Scientist: The target is pyruvate kinase from Gammaproteobacteria, possibly a single domain of it.

Target sequence: RRDLAFGLELGVDWVALSFVQRPEDIDEARGLIGDKAFLMAKIEKPSAVSAIEAIAERADAILVARGDLGVEVPAESVPGIQKRIVQVCRQLGKPVVVAT

Starting binder: GYPPGLPPKDRRAIGIFVEVEDANGEKIPRLIEIILVEDEKEAEEALREVAEWYPEFLGAEDLDTEENTVRRYTYRDPDSGETVYVDYVIPKQ

Colleague: All structures and binding outcomes here are computed predictions, not measurements.

Scientist: Is P7I in the binder worth making?

Colleague: Probably not; binding is predicted to fall sharply. Neither proline nor isoleucine keeps steady contact from this loop position. Elsewhere, binder Pro3 leaves target Pro95, and target Arg90 loses binder Val18 while gaining a hydrogen bond from binder Tyr54. Proline's rigidity may hold the loop in a useful shape.

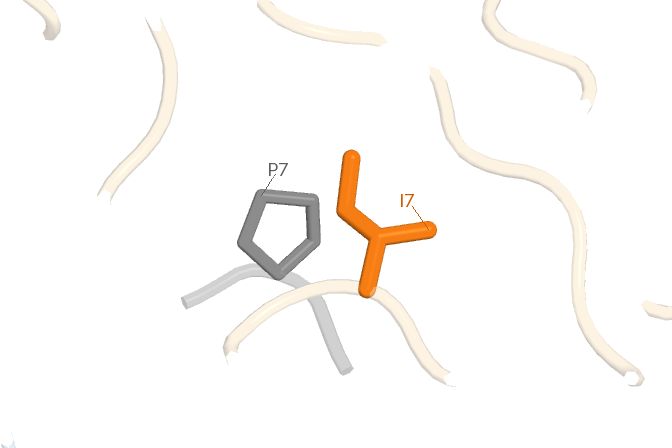
P7I, with the old binder laid onto the new pose, shows the old side chain in gray and the new in orange, while target residues, blue in close-ups, are too distant to appear. Each close-up shows one of several predicted models, with close polar atoms joined by dashes; the text counts only contacts that most of the models share.

Scientist: How would you rate A13S?

Colleague: Most likely neutral for predicted binding. Neither side chain engages the target from this spot on the binder's first strand. Binder Pro3 and Leu6 lose their respective contacts with target Pro95 and Met40, apparently at little cost.

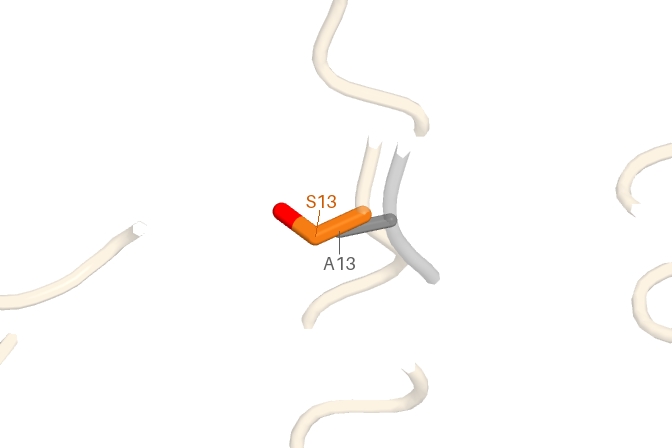
A13S is shown with no target residue near enough to draw.

Scientist: Does V18Q make it bind better?

Colleague: No, it is predicted to bind far worse. Binder Val18, on the first strand, rests against target Arg90, and glutamine gives up that contact. The pose shifts, and Arg90 also loses its packing with binder Ile32 and its salt bridge to binder Glu82. A polar amide may be a poor neighbor for the arginine's hydrocarbon stem.

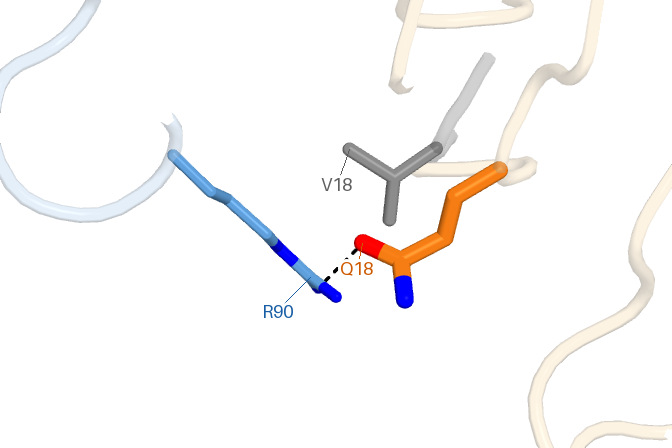
V18Q is shown with target Arg90.

Scientist: Does binding survive E42R with E82D intact?

Colleague: No, it is expected to weaken greatly. Binder Glu42, in the first helix, hydrogen-bonds to target Thr100, and binder Glu82, on the fifth strand, pairs with target Arg90. One mutation reverses a charge and the other shortens an acid's reach. The variant cannot be placed reliably, so its contacts are unknown and either mutation could be responsible.

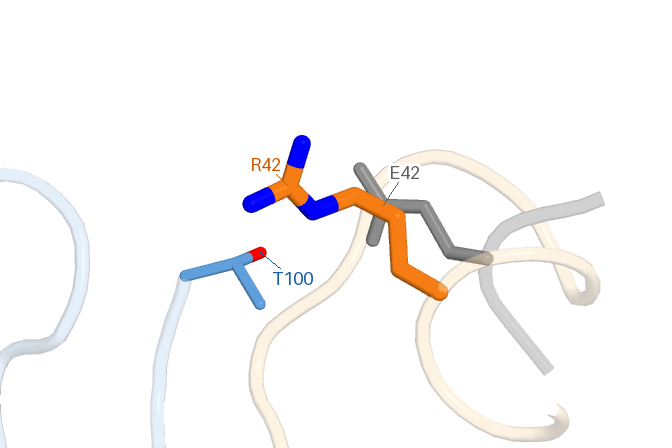
E42R is shown near target Thr100, with the variant laid onto the earlier design's pose.

Scientist: Are L36F and E49L worth making together?

Colleague: Probably not; a large drop in binding is predicted. Binder Leu36, on the second strand, lies against target Val97 and shares a backbone hydrogen bond with target Val98. Binder Glu49, in the helix, forms a salt bridge with target Arg66. Phenylalanine might crowd the strand pairing, and leucine cannot make a salt bridge, but the new pose is too uncertain to confirm either explanation.

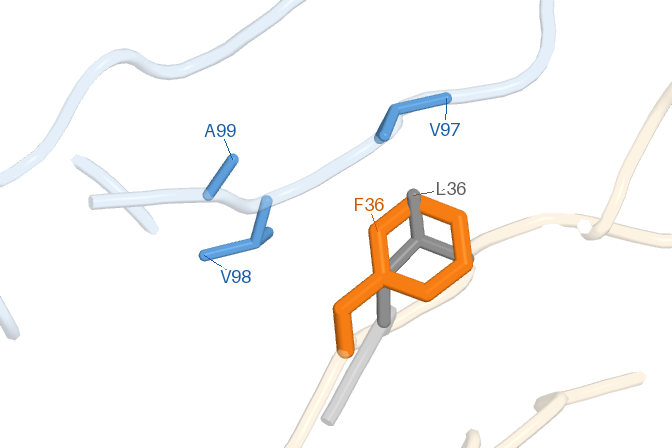
L36F is shown with target Val97, Val98 and Ala99.

Scientist: How do you rate V18L with L36A?

Colleague: Very harmful, by the prediction. Leucine adds bulk where binder Val18 meets target Arg90, while alanine removes most of the side chain that covers target Val97. Both sites stay hydrophobic, so shape may matter, though there is no dependable pose and the mutations cannot be separated.

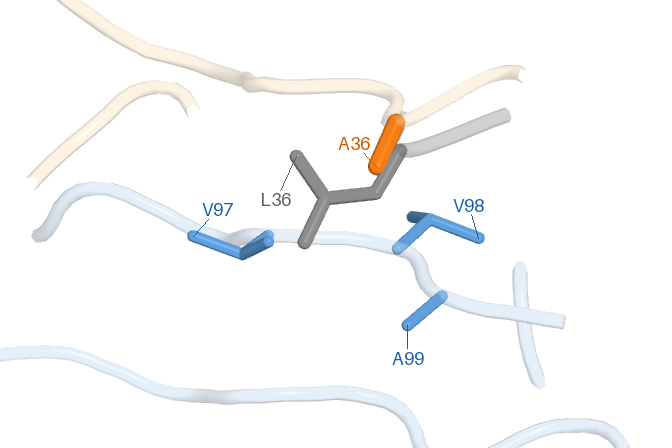
L36A is shown beside target Val97, Val98 and Ala99.

Scientist: Does G5N improve binding?

Colleague: No, predicted binding goes down. In the binder's N-terminal loop, Gly5 grazes target Leu10, whereas asparagine brushes target Asp13. Binder Pro3 gains contact with target Trp14, and binder Pro4 with target Phe38. Those gains don't explain the decline; perhaps the loop needs glycine's backbone freedom.

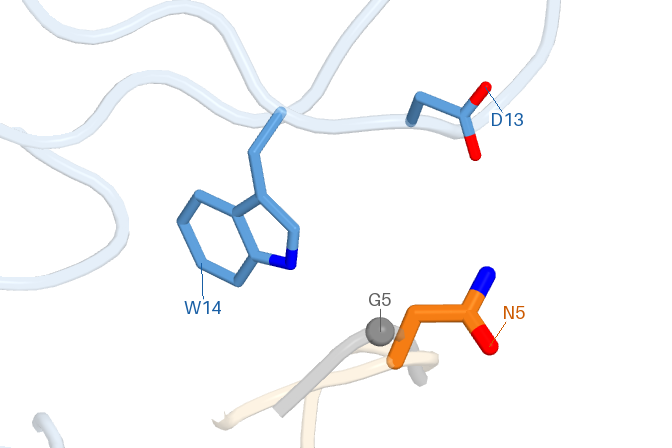
G5N is shown with target Asp13 and Trp14.

Scientist: Does binding survive A13S combined with F57L?

Colleague: Yes, and it is predicted to improve. Neither the strand position 13 nor the loop position 57 of the binder steadily touches the target, before or after. Binder Leu31 replaces Pro3 against target Pro95, binder Leu6 leaves target Met40, and binder Glu42 loses its hydrogen bond to target Thr100. Since A13S alone is neutral, F57L probably drives the gain, at least alongside Ser13, though the contacts don't show how. This variant replaces the starting design as the incumbent, so both mutations carry forward.

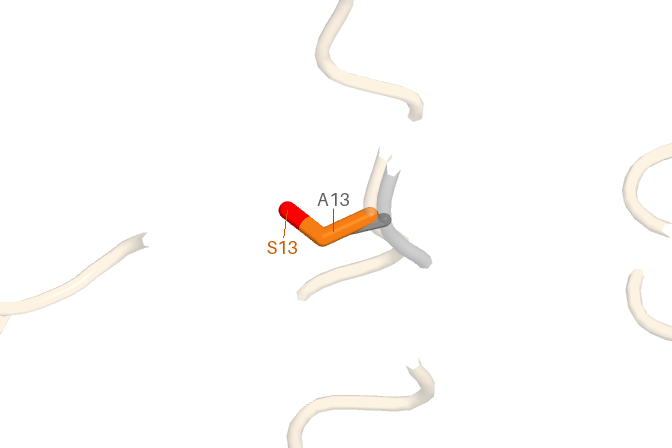
A13S, one mutation of this pair, is shown with no target residue in drawing range.

Scientist: Is I32M worth adding to the incumbent?

Colleague: Probably not; binding is predicted to fall. On the binder's second strand, methionine keeps both of isoleucine's roles, touching target Arg90 and hydrogen-bonding backbone to backbone with target Val96. Only binder Leu6's contact with target Leu10 disappears, which explains little. The stiffer, beta-branched isoleucine may support the strand better.

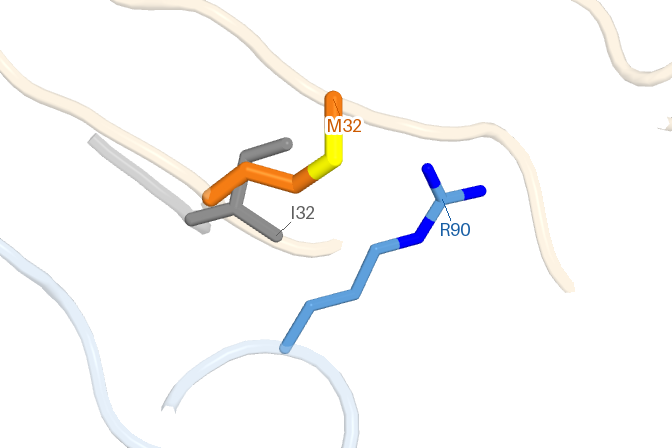
I32M is shown with target Arg90.

Scientist: What is your rating of E82M?

Colleague: Most likely harmful to predicted binding. Binder Glu82 forms a salt bridge with target Arg90, while the uncharged methionine finds no lasting partner and the binder adopts a different pose. That suggests the charge pair helps set the binder's orientation.

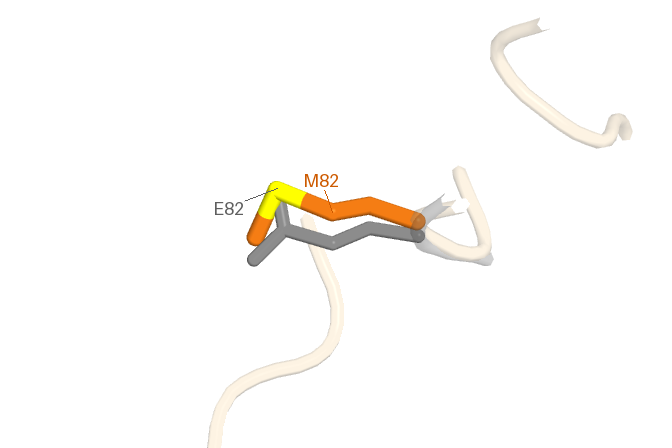
E82M is shown with the old binder laid onto the new pose and no target residue close enough to draw.

Scientist: Do R30F and L36V make it bind better?

Colleague: No, modelled binding is far worse. On the second strand, binder Arg30 hydrogen-bonds to the backbone of target Arg90, although this puts like charges close together. Phenylalanine would remove both the repulsion and the side chain's hydrogen-bonding ability, while valine shortens binder Leu36's reach toward target Val97. With no trustworthy pose, neither mutation can be singled out.

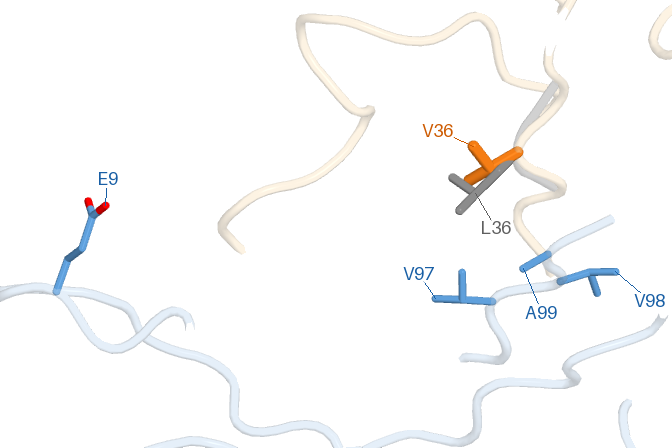
L36V is shown with target Glu9, Val97, Val98 and Ala99.

Scientist: Does binding come through W53F intact?

Colleague: No, it is predicted to weaken. Binder Trp53 extends from the helix to lie against target Lys83, which phenylalanine only skims. Binder Leu6 also loses target Leu10. The larger indole ring probably covers the lysine's hydrocarbon chain better.

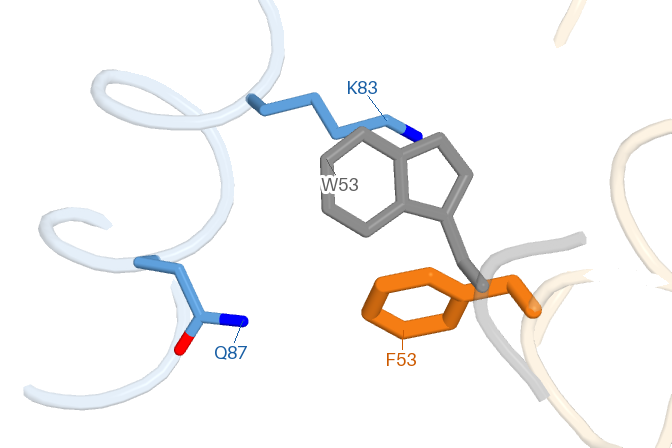
W53F is shown with target Lys83 and Gln87.

Scientist: Would L6F with L36M be worthwhile?

Colleague: Probably not; binding is expected to fall steeply. Binder Leu6 nestles against target Leu10 and Trp14, but phenylalanine in that loop holds neither. Binder Met36 keeps the backbone bond to target Val98 yet loses the side-chain contact with Val97. The pose shifts, and binder Leu31 leaves target Pro95. Lost hydrophobic packing at either mutated site could account for this step's result.

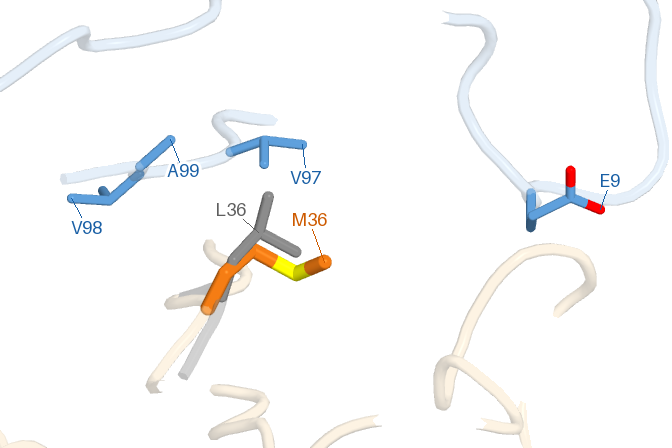
L36M is shown with target Glu9, Val97, Val98 and Ala99.

Scientist: How would you rate I35F?

Colleague: Harmful, according to the prediction. Both side chains reach target Val98 from the binder's second strand, and the only contact lost is between binder Leu6 and target Leu10. The contacts offer no clear cause, though an aromatic ring may fit here less comfortably than isoleucine.

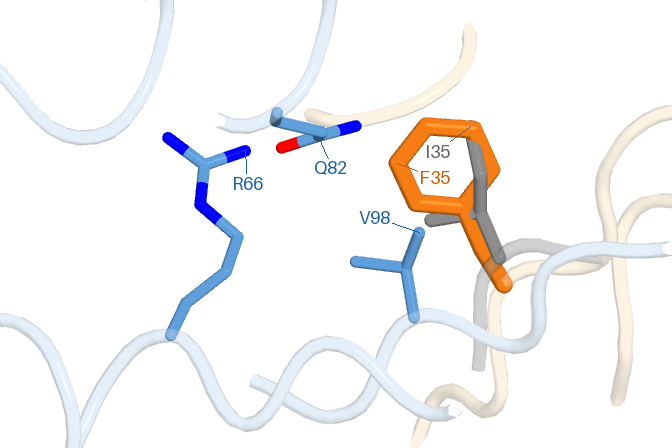
I35F is shown with target Arg66, Gln82 and Val98.

Scientist: Does I32F with E33L strengthen binding?

Colleague: No, computed binding is weaker. On the second strand, binder Phe32 keeps target Arg90 and the backbone bond to Val96, and adds Val86. Binder Glu33 hydrogen-bonds to target Gln82 and touches Val86 and Val98, whereas leucine meets only target Val96. Binder Val18 also loses target Arg90, and binder Trp53 loses target Lys83. The pair may disturb neighboring packing, but their shares are unclear.

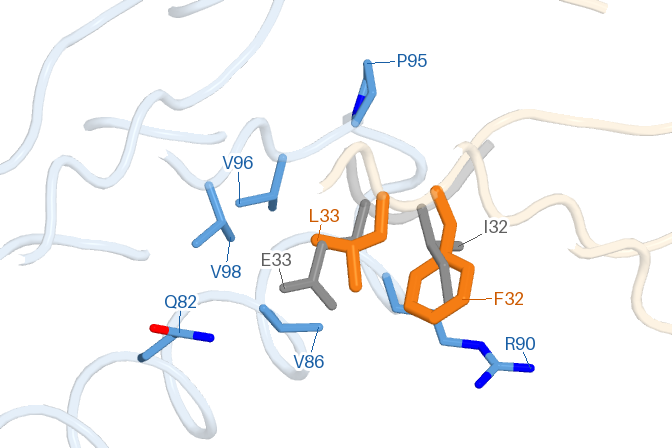
I32F and E33L are shown with target Gln82, Val86, Arg90, Pro95, Val96 and Val98.

Scientist: Does binding survive E33S?

Colleague: Yes, and a gain is predicted. Binder Ser33 gives up target Gln82 and Val98, keeps Val86, and both touches Val96 and hydrogen-bonds to its backbone. The pose shifts, bringing binder Glu49 against target Pro79 and binder Trp53 against target Val86, while binder Leu6 leaves target Leu10. A small polar side chain may let the helix settle closer while making a hydrogen bond that leucine cannot. E33S joins the incumbent.

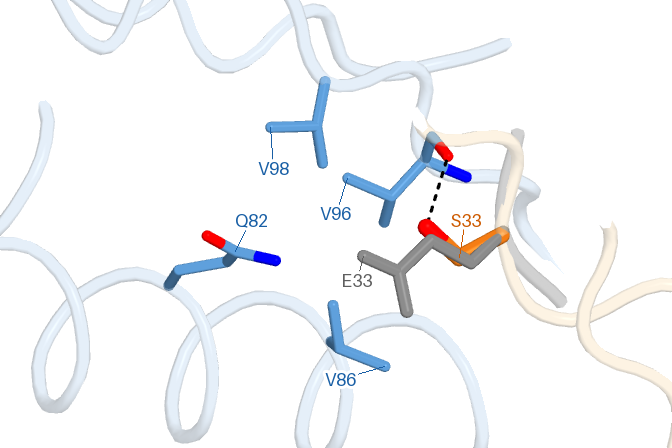
E33S is shown with target Gln82, Val86, Val96 and Val98.

Scientist: Is L31V with E49M worth it?

Colleague: Not for binding; little change is expected, so the incumbent stays. On the second strand, binder Leu31 now has no steady partner, while valine reaches target Pro95. Methionine trades binder Glu49's salt bridge to target Arg66 and contact with Pro79 for contact with target Gln82. Binder Pro3 also meets target Pro95, and binder Pro4's backbone hydrogen-bonds to target Trp14. Either gains offset losses or that salt bridge contributes little.

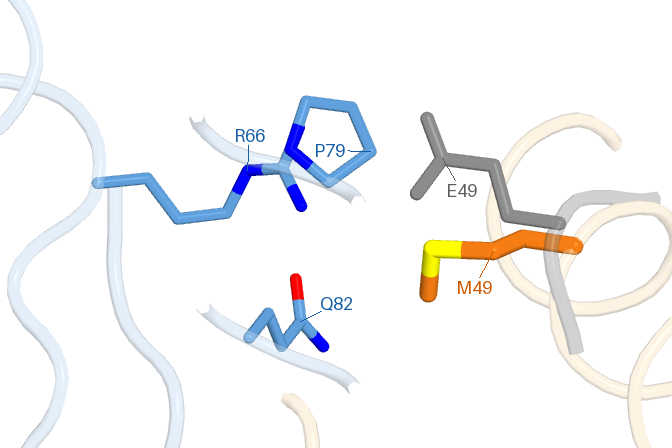
E49M is shown with target Arg66, Pro79 and Gln82.

Scientist: Does P3F make it bind better?

Colleague: No, predicted binding stays about the same, and the mutation isn't kept. In the incumbent's N-terminal loop, Pro3 has no persistent contact, whereas phenylalanine settles among target Trp14, Met40, Ala61 and Pro95. That hydrophobic patch suits an aromatic ring, so the contacts leave the lack of benefit unexplained.

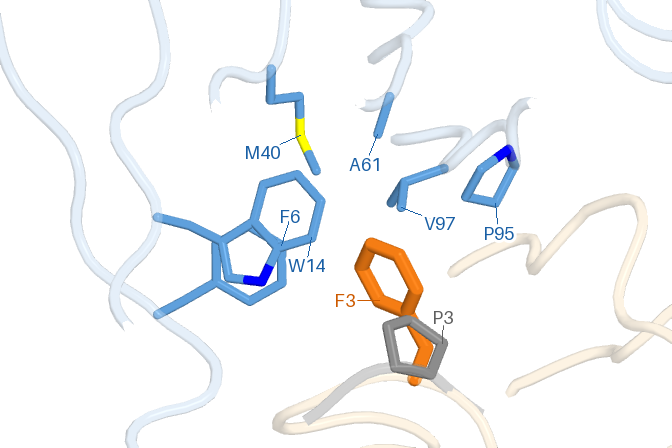
P3F is shown with target Phe6, Trp14, Met40, Ala61, Pro95 and Val97.

Scientist: With Ser33 in the binder, does binding survive W53F?

Colleague: No, it is predicted to weaken severely. Binder Trp53 now spans target Lys83 and Val86, and the phenylalanine variant has no reliable placement. The penalty is larger than in the earlier W53F step, suggesting that the shifted pose depends more on tryptophan's broad ring.

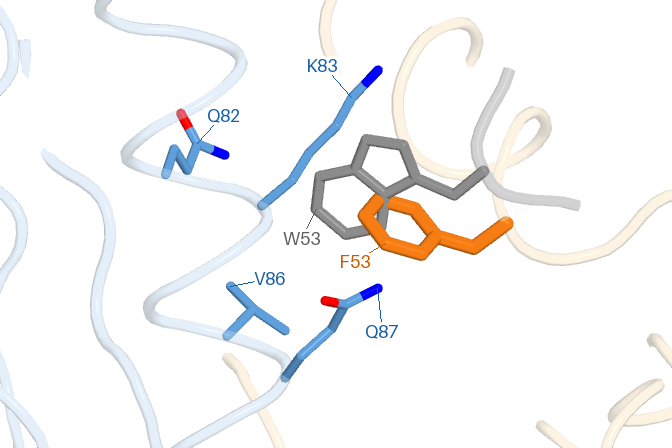
W53F is shown with target Gln82, Lys83, Val86 and Gln87.

Scientist: Which design is best overall?

Colleague: The incumbent carrying A13S, E33S and F57L. It is predicted to bind far better than the starting design, and its interface is modelled with confidence.

Final binder: GYPPGLPPKDRRSIGIFVEVEDANGEKIPRLISIILVEDEKEAEEALREVAEWYPELLGAEDLDTEENTVRRYTYRDPDSGETVYVDYVIPKQ

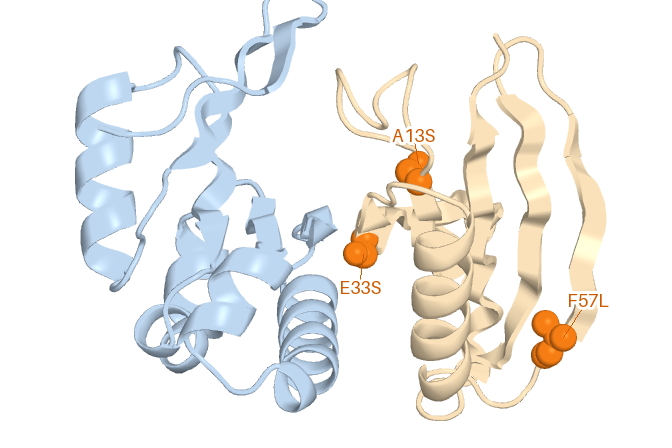
The whole final complex shows the target in pale blue and the binder in pale orange, with side chains that differ from the start as orange spheres.

Scientist: What does this target want from a binder?

Colleague: The predictions favor a strand that pairs with the backbone of target Val96 and Val98, here through binder Ile32, Ile34 and Leu36. Along that binder strand, they prefer isoleucine at 32 and 35 and a small, hydrogen-bonding serine at 33. Leucine looks safest at 36, although every replacement there comes with a second mutation.

Around target Arg90, they favor compact hydrophobic side chains at binder Val18 and Ile32, plus an acid at binder Glu82. Binder Asp77 also forms a salt bridge there, but is untested. From the binder's helix, they favor Trp53 across target Lys83 and Val86, while binder Glu49's pairing with target Arg66 may be replaceable. Binder Leu57 is favored alongside Ser13, though neither steadily contacts the target.

The predictions argue against glutamine at binder position 18, losing the charge at 82, a smaller ring at 53, an aromatic ring at 35, and replacing Gly5 or Pro7 in the loop. Extra hydrophobic contact alone, as with P3F, does not guarantee better predicted binding.